The target is the small subunit of an NAD(P)H nitrite reductase from Gammaproteobacteria. The site of interest is built mostly from strands and loops.

Target sequence: MSSAVLEESPVSSATENTWLEVCKMDDLVLNSGVCALVNDESVALFTQKVAGELKVFALSGFDPVGKANVISRGLLGSKGDTLFVASPLYKQRYCLETGKCLDDESLSLKSFTSKLENDSVFIKLA

Starting minibinder, 65 residues: GLRLIPLPPEVPLNPADEESERRILEEARRLGYRPWLVMYNEDEGVYYVLLFSEREDRWYVAVAQ

Co-folded model of the target and the binder:
């Protein structure tokens, strides 16, 4: 038997606690949202081309009005220079960069810092 | 009617008026979809509709007049 078989695969906890790999870039859908479950939190990942560059926005997937994890299914749009996702349940428009609701100042979605690195998508949980 | 489209890049969207929303939601249901929301694009003068097809188990975006 060969001892070369003793090589171990990386374990899931190799990423720093502040940056978590949530998916591969190939899992993203341009102009759409995908759902990821990160440490028991529903996270919606939206991909857009901004100024010719691919950007990923990460927001809480939990709709605070509808009390359901549906934000990733929302309709993407813009108002002026602000990019948003419209909740599929109640049409609130949440800014992709900040999570703030354009229609109601009292509402917001948690926004996560994200990055693309080595063909993977990372977010930073608060 | 409703015309299915590929997922568009971001477009200007505002809430639709209640009467048009009701009309479009009813049309979508009549065609066998489960409609979710209706938004209005002032620049194009059309409505964008988020639909779910239970038959195909998939989401669609459509344009309506």
């Amino acid at each position: 038997m060969s001892s070369a078989v003793l090589e171990e695969s990386p374990v899931s906890s190799a990423t720093e606690n502040t940056w978590l790999e949530v998916c591969k870039m190939d899992d993203l859908v341009l102009n759409s949202g995908v759902c990821a479950l990160v440490n028991d939190e529903s996270v919606a990942l939206f991909t857009q081309k901004v100024a010719g560059e691919l950007k990923v926005f990460a927001l809480s997937g939990f709709d605070p009005v509808g009390k359901a994890n549906v934000i990733s299914r929302g309709l993407l749009g813009s108002k002026g220079d602000t990019l948003f996702v419209a909740s599929p349940l109640y049409k609130q428009r949440y800014c992709l960069e900040t999570g703030k609701c354009l229609d109601d100042e009292s509402l917001s979605l948690k926004s996560f810092t994200s990055k693309l690195e080595n063909d993977s998508v990372f977010i930073k949980l608060a | 009617g409703l015309r299915l489209i590929p997922l568009p890049p971001e477009v200007p969207l505002n809430p639709a008026d209640e009467e048009s929303e009701r009309r479009i939601l009813e049309e979508a249901r009549r065609l066998g979809y489960r409609p979710w929301l209706v938004m209005y694009n002032e620049d194009e003068g059309v409505y964008y509709v988020l639909l779910f097809s239970e038959r195909e188990d998939r989401w669609y975006v459509a344009v309506a007049q």

The site mixes nonpolar target residues, such as L75, A86 and P88, with polar N31, Q48 and S78 and basic R73, K91 and R93. The starting design has no reliable modelled placement on the target. Every structure here is modelled, and every verdict on binding is a prediction drawn from that model, not a measurement. Each round edits the working design, the highest-ranked binder so far, and is compared with it. Edited positions always belong to the binder.

## Round 1: position 15

What follows from P to F at position 15, in a loop? Predicted binding is weaker, and the edit is dropped. Phenylalanine adds aromatic surface and removes proline's restraint on the backbone, but neither version can be placed reliably, so contacts cannot explain the result.

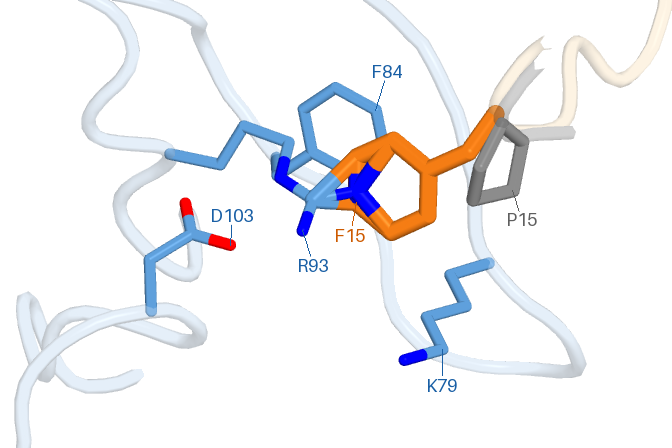
P to F at position 15, overlaid with the old side chain gray, the new one orange, and target K79, F84, R93 and D103 blue. Dashes in these pictures mark polar contacts in a single prediction; the discussion ignores those that don't recur across predictions.

## Round 2: position 15

How does a charged residue fare, with P to R at position 15? It also ranks lower, so proline stays. Arginine is long, flexible and positive, quite unlike the compact ring it replaces. With no dependable model of either complex, the cause remains open.

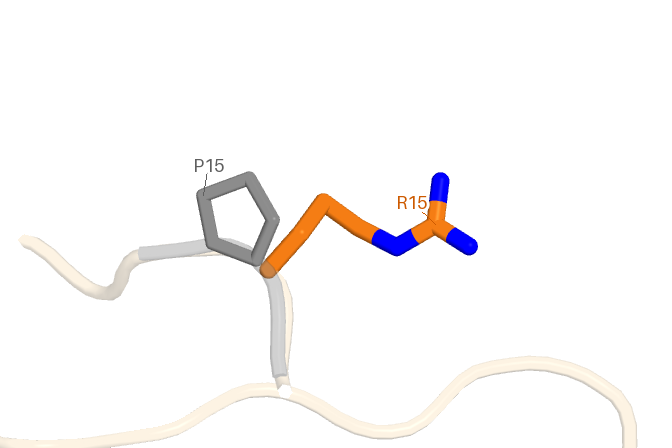
Overlay of P to R at position 15, with no target residue near enough to draw.

## Round 3: position 13

What about L to S at position 13, in the same loop? Predicted binding weakens, and leucine is retained. Serine offers a small hydroxyl in place of a sizeable hydrocarbon group. Lost nonpolar surface may matter, though there are no trustworthy contacts to confirm it.

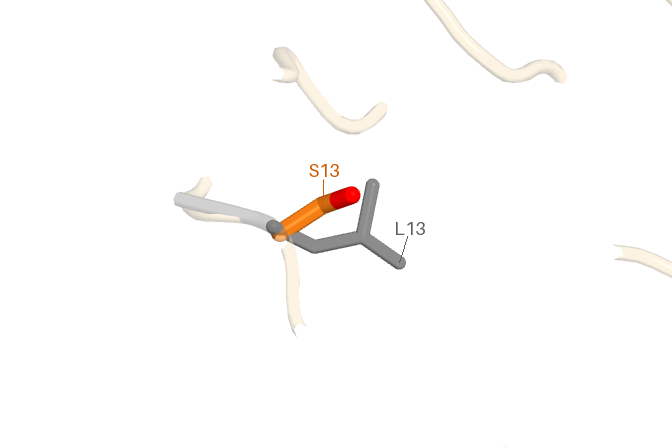
Overlay of L to S at position 13, with no target residue within drawing range.

## Round 4: position 13

Does a larger side chain behave differently, with L to Y at position 13? This too ranks lower, leaving the start as the working design. Placement is still uncertain, but losses with both a smaller and a larger residue suggest that leucine's shape or purely nonpolar character matters.

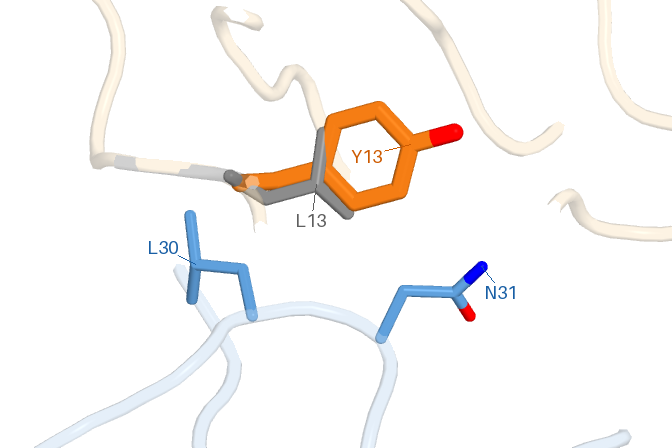
Overlay of L to Y at position 13, with target L30 and N31.

## Round 5: position 36

What happens with W to M at position 36, in the binder's first strand? Predicted binding is stronger, and this becomes the working design. The binder now has a credible placement, with its M36 resting against target P88. A slim, flexible methionine plausibly fits beside that proline ring more easily than a broad, rigid indole, although the tryptophan's own contacts are unknown.

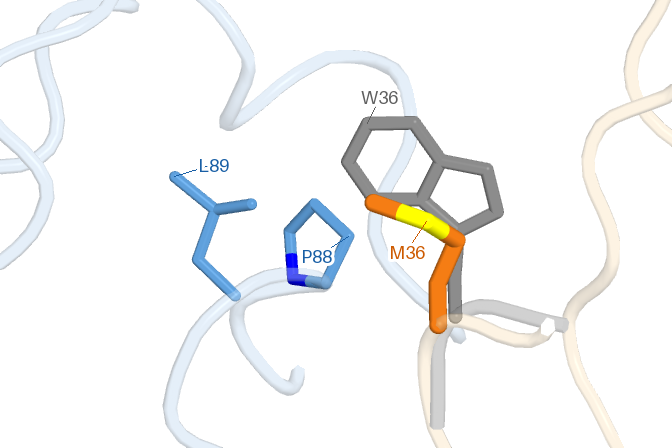
W to M at position 36, with target P88 and L89.

## Round 6: position 21

How does the binder's helix take E to W at position 21? The variant ranks far lower and is set aside. Binder E21 forms a salt bridge with target K91, which neutral tryptophan cannot reproduce. The variant has no clear placement, suggesting that the charge pair helps orient the binder.

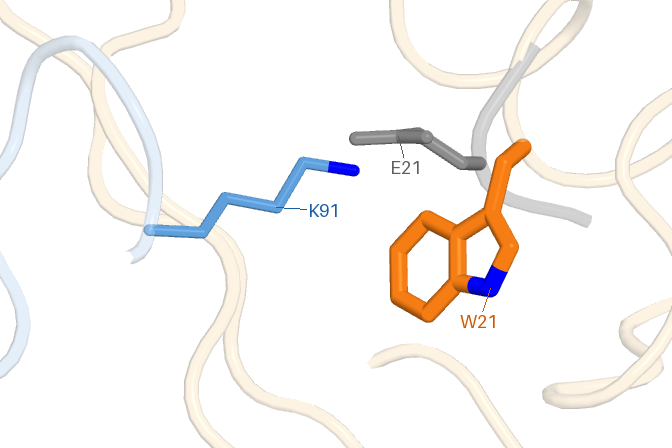
Overlay of E to W at position 21, with target K91.

## Round 7: position 12

What comes of P to S at position 12, back in the loop? Predicted binding is much weaker, so proline remains. Binder P12 only grazes target S78, yet the serine variant loses its defined placement. So light a contact does not explain the drop; proline may instead hold the loop in a useful shape.

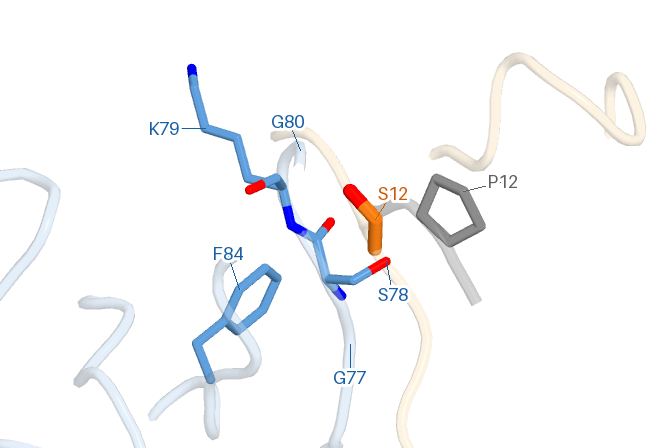
Overlay of P to S at position 12, with target G77, S78, K79, G80 and F84.

## Round 8: position 13

And adding a proline next door, with L to P at position 13? That ranks far lower and is discarded. Binder L13 lies against target L75 and G77, and its backbone hydrogen-bonds to target R93 and to the backbone of target S78. Proline lacks both leucine's reach and a backbone NH, either of which could explain why this variant cannot be placed reliably.

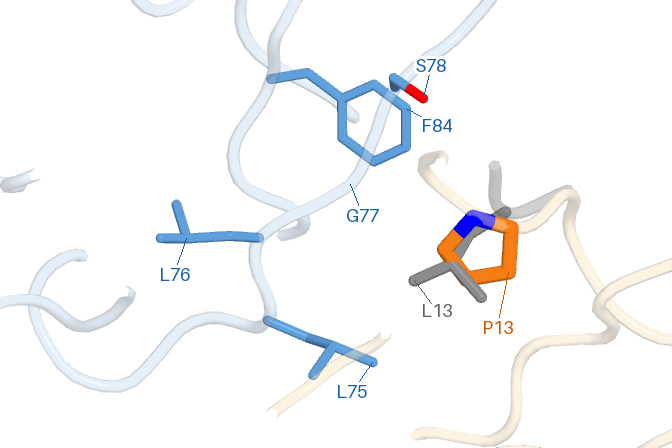
Overlay of L to P at position 13, with target L75, G77 and S78.

## Round 9: position 37

How much difference does L to M at position 37 make? Predicted binding becomes much weaker, and leucine stays. From the first strand, binder L37 nestles against target L75, A86 and P88, whereas the methionine variant has no settled position. Both side chains are nonpolar and similar in size, so this patch seems to prefer leucine's branched shape.

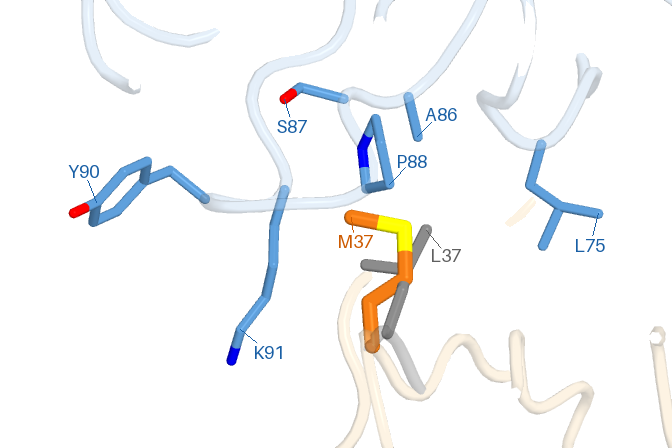
Overlay of L to M at position 37, with target L75, A86 and P88.

## Round 10: position 8

Where does P to L at position 8 land? It ranks far below the working design, which is unchanged. Binder P8, a loop residue, merely brushes target N31, and with leucine the complex becomes uncertain. Contacts say little here. As at position 12, the proline may serve mainly to restrain the backbone.

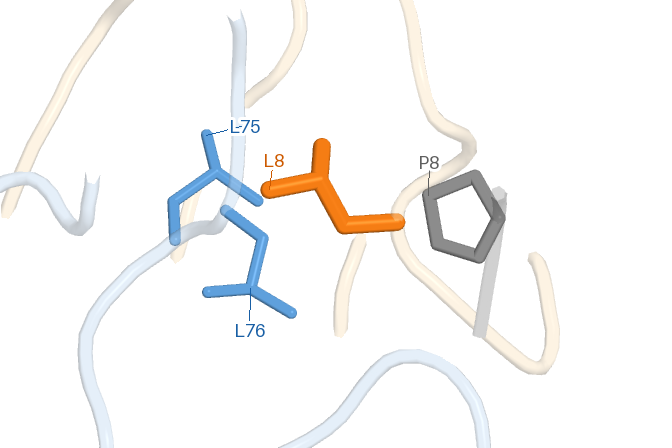
Overlay of P to L at position 8, with target L75 and L76.

## Round 11: position 13

With binder M36 in place, what does L to Y at position 13 do? Predicted binding is far weaker, and the edit is again dropped. Leucine's fit against target L75 and G77 gives way to an unresolved placement. A bulky phenol ring may push the loop away, disturbing its backbone hydrogen bonds to target S78 and R93.

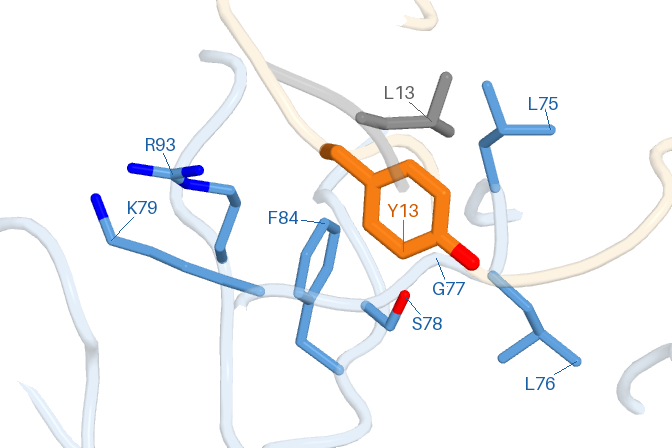
Overlay of L to Y at position 13, with target L75, G77, S78 and R93.

## Round 12: position 59

What does an aromatic exchange bring, with W to F at position 59? The design ranks much lower, so tryptophan is kept. In the third strand, binder W59 leans on target R73 and P88; with phenylalanine, no dependable arrangement emerges. Aromatic faces suit both arginine and proline, and the smaller ring may be unable to span them.

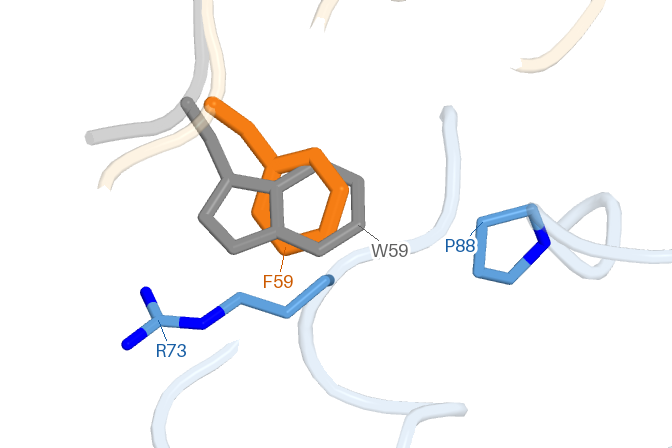
Overlay of W to F at position 59, with target R73 and P88.

## Round 13: position 36

How does M to V at position 36 compare? Predicted binding is weaker, and methionine holds its place. Binder M36 touches target P88, while the valine variant cannot be positioned with confidence. Valine generally suits strands, but its short, branched side chain may not reach the proline.

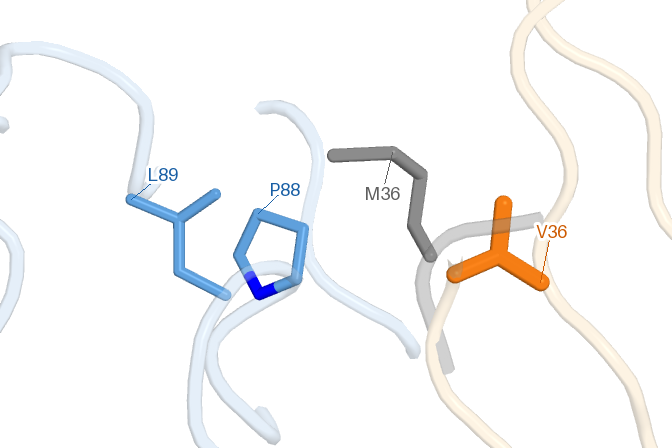
M to V at position 36, with target P88 and L89.

## Round 14: position 36

What of a closer match in size, M to L at position 36? It ranks far lower and is not carried forward. The placement that brings methionine against target P88 is no longer secure. Since tryptophan, valine and leucine all trail methionine, a flexible, unbranched chain appears to matter more here than size alone.

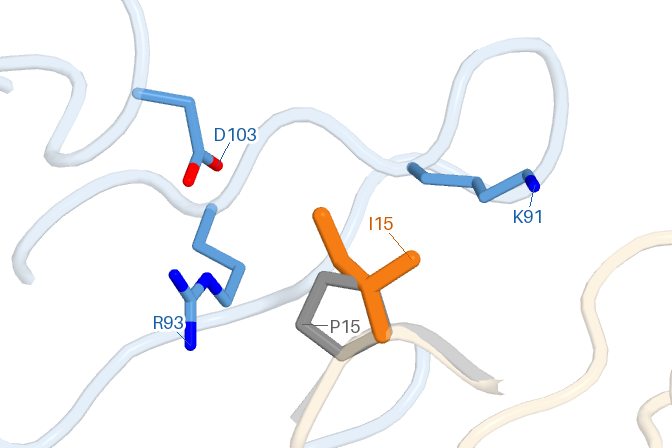
Overlay of M to L at position 36, with target P88 and L89.

## Round 15: position 15

How does the loop respond to P to I at position 15? Predicted binding is much weaker, so proline stays. Binder P15 makes only glancing contact with target R93, too little to explain why the isoleucine variant has no clear placement. Isoleucine branches right beside the backbone and may favor a different loop shape.

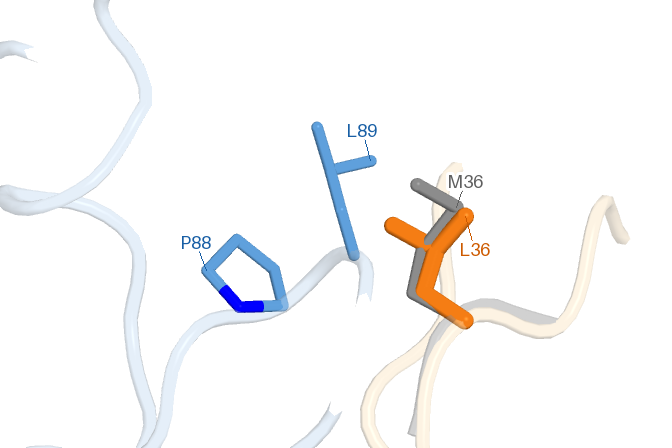
Overlay of P to I at position 15, with target K91, R93 and D103.

## Round 16: position 10

What results from E to A at position 10, in the same loop? Predicted binding is much stronger, and the edit joins M36 in the working design. Binder E10 lies against target Q48, G77 and L83 and hydrogen-bonds to target S78. A10 instead sits against target L76 and G77, and its backbone hydrogen-bonds to target Q48 and S78.

Elsewhere, binder L7 gains a backbone hydrogen bond to target N31, and binder L50 comes to rest on target G74. Removing a long, charged side chain probably lets the loop's backbone draw closer, with effects that spread across the interface.

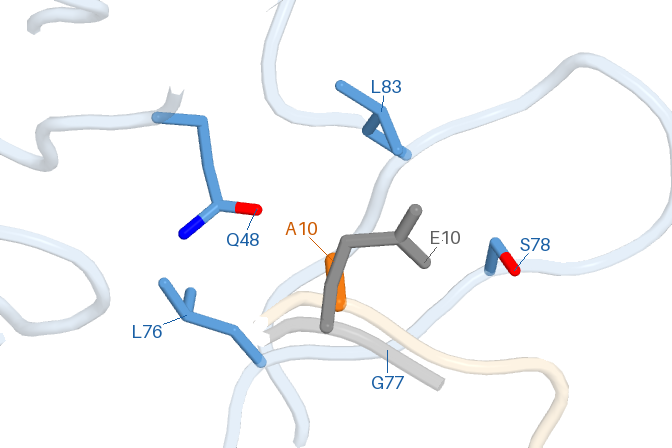
E to A at position 10, with target Q48, L76, G77, S78 and L83.

## Round 17: position 15

With binder A10 and M36 both present, how does P to F at position 15 fare? It ranks about the same, and the working design keeps proline. Binder P15 now rests against target R93. Phenylalanine reaches target K91 and D103 as well, but binder A10 loses its backbone hydrogen bond to target S78, so gain and loss may cancel. The same edit ranks lower in round 1, showing that its predicted effect depends on the surrounding sequence.

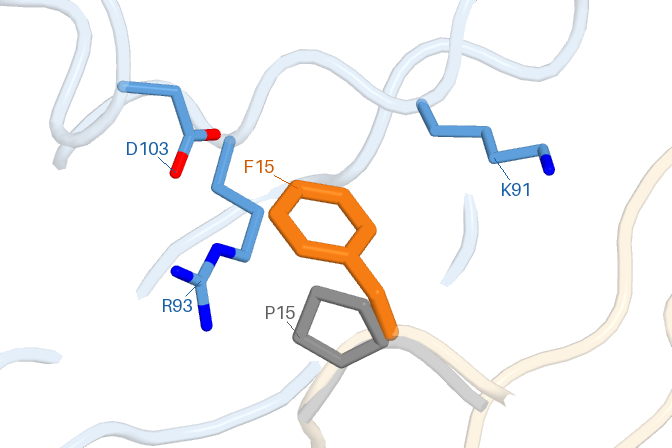
P to F at position 15, with target K91, R93 and D103.

## What the predictions favor

The best design overall carries W to M at position 36 and E to A at position 10. It ranks far higher than the start, and its interface is modelled with confidence.

Its sequence: GLRLIPLPPAVPLNPADEESERRILEEARRLGYRPMLVMYNEDEGVYYVLLFSEREDRWYVAVAQ

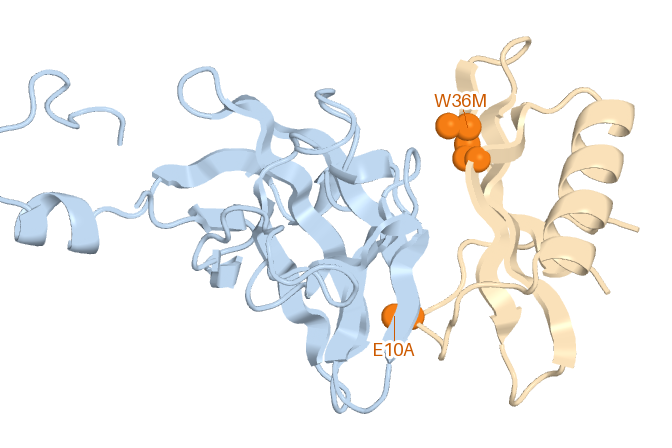
The whole final complex, with the target pale blue, the binder pale orange, and side chains that differ from the start as orange spheres.

The predictions favor a binder loop whose backbone runs along the target strand from L75 to S78. Binder V11 and L13 pair with the backbone of target S78, while the backbones of binder L7 and A10 reach target N31 and Q48, respectively. Position 10 does better with small alanine than with glutamate, and position 13 prefers leucine to serine, proline or tyrosine. Prolines at 8 and 12 are favored despite their light contact, perhaps for shaping the loop. Nothing tried at 15 beats proline, though phenylalanine matches it once A10 and M36 are present.

They also favor closely fitted nonpolar side chains around target L75 and P88: flexible methionine at binder position 36, branched leucine at 37 and broad tryptophan at 59. Binder M39, L50 and V61 complete this surface in the model, though no edit tests them. On the helix, an acidic residue at 21 complements target K91.

The predictions argue against removing that charge, loosening or crowding the loop, and treating similar hydrophobic residues as interchangeable: methionine suits binder position 36 and leucine suits 37, and putting either in the other's place makes predicted binding much weaker.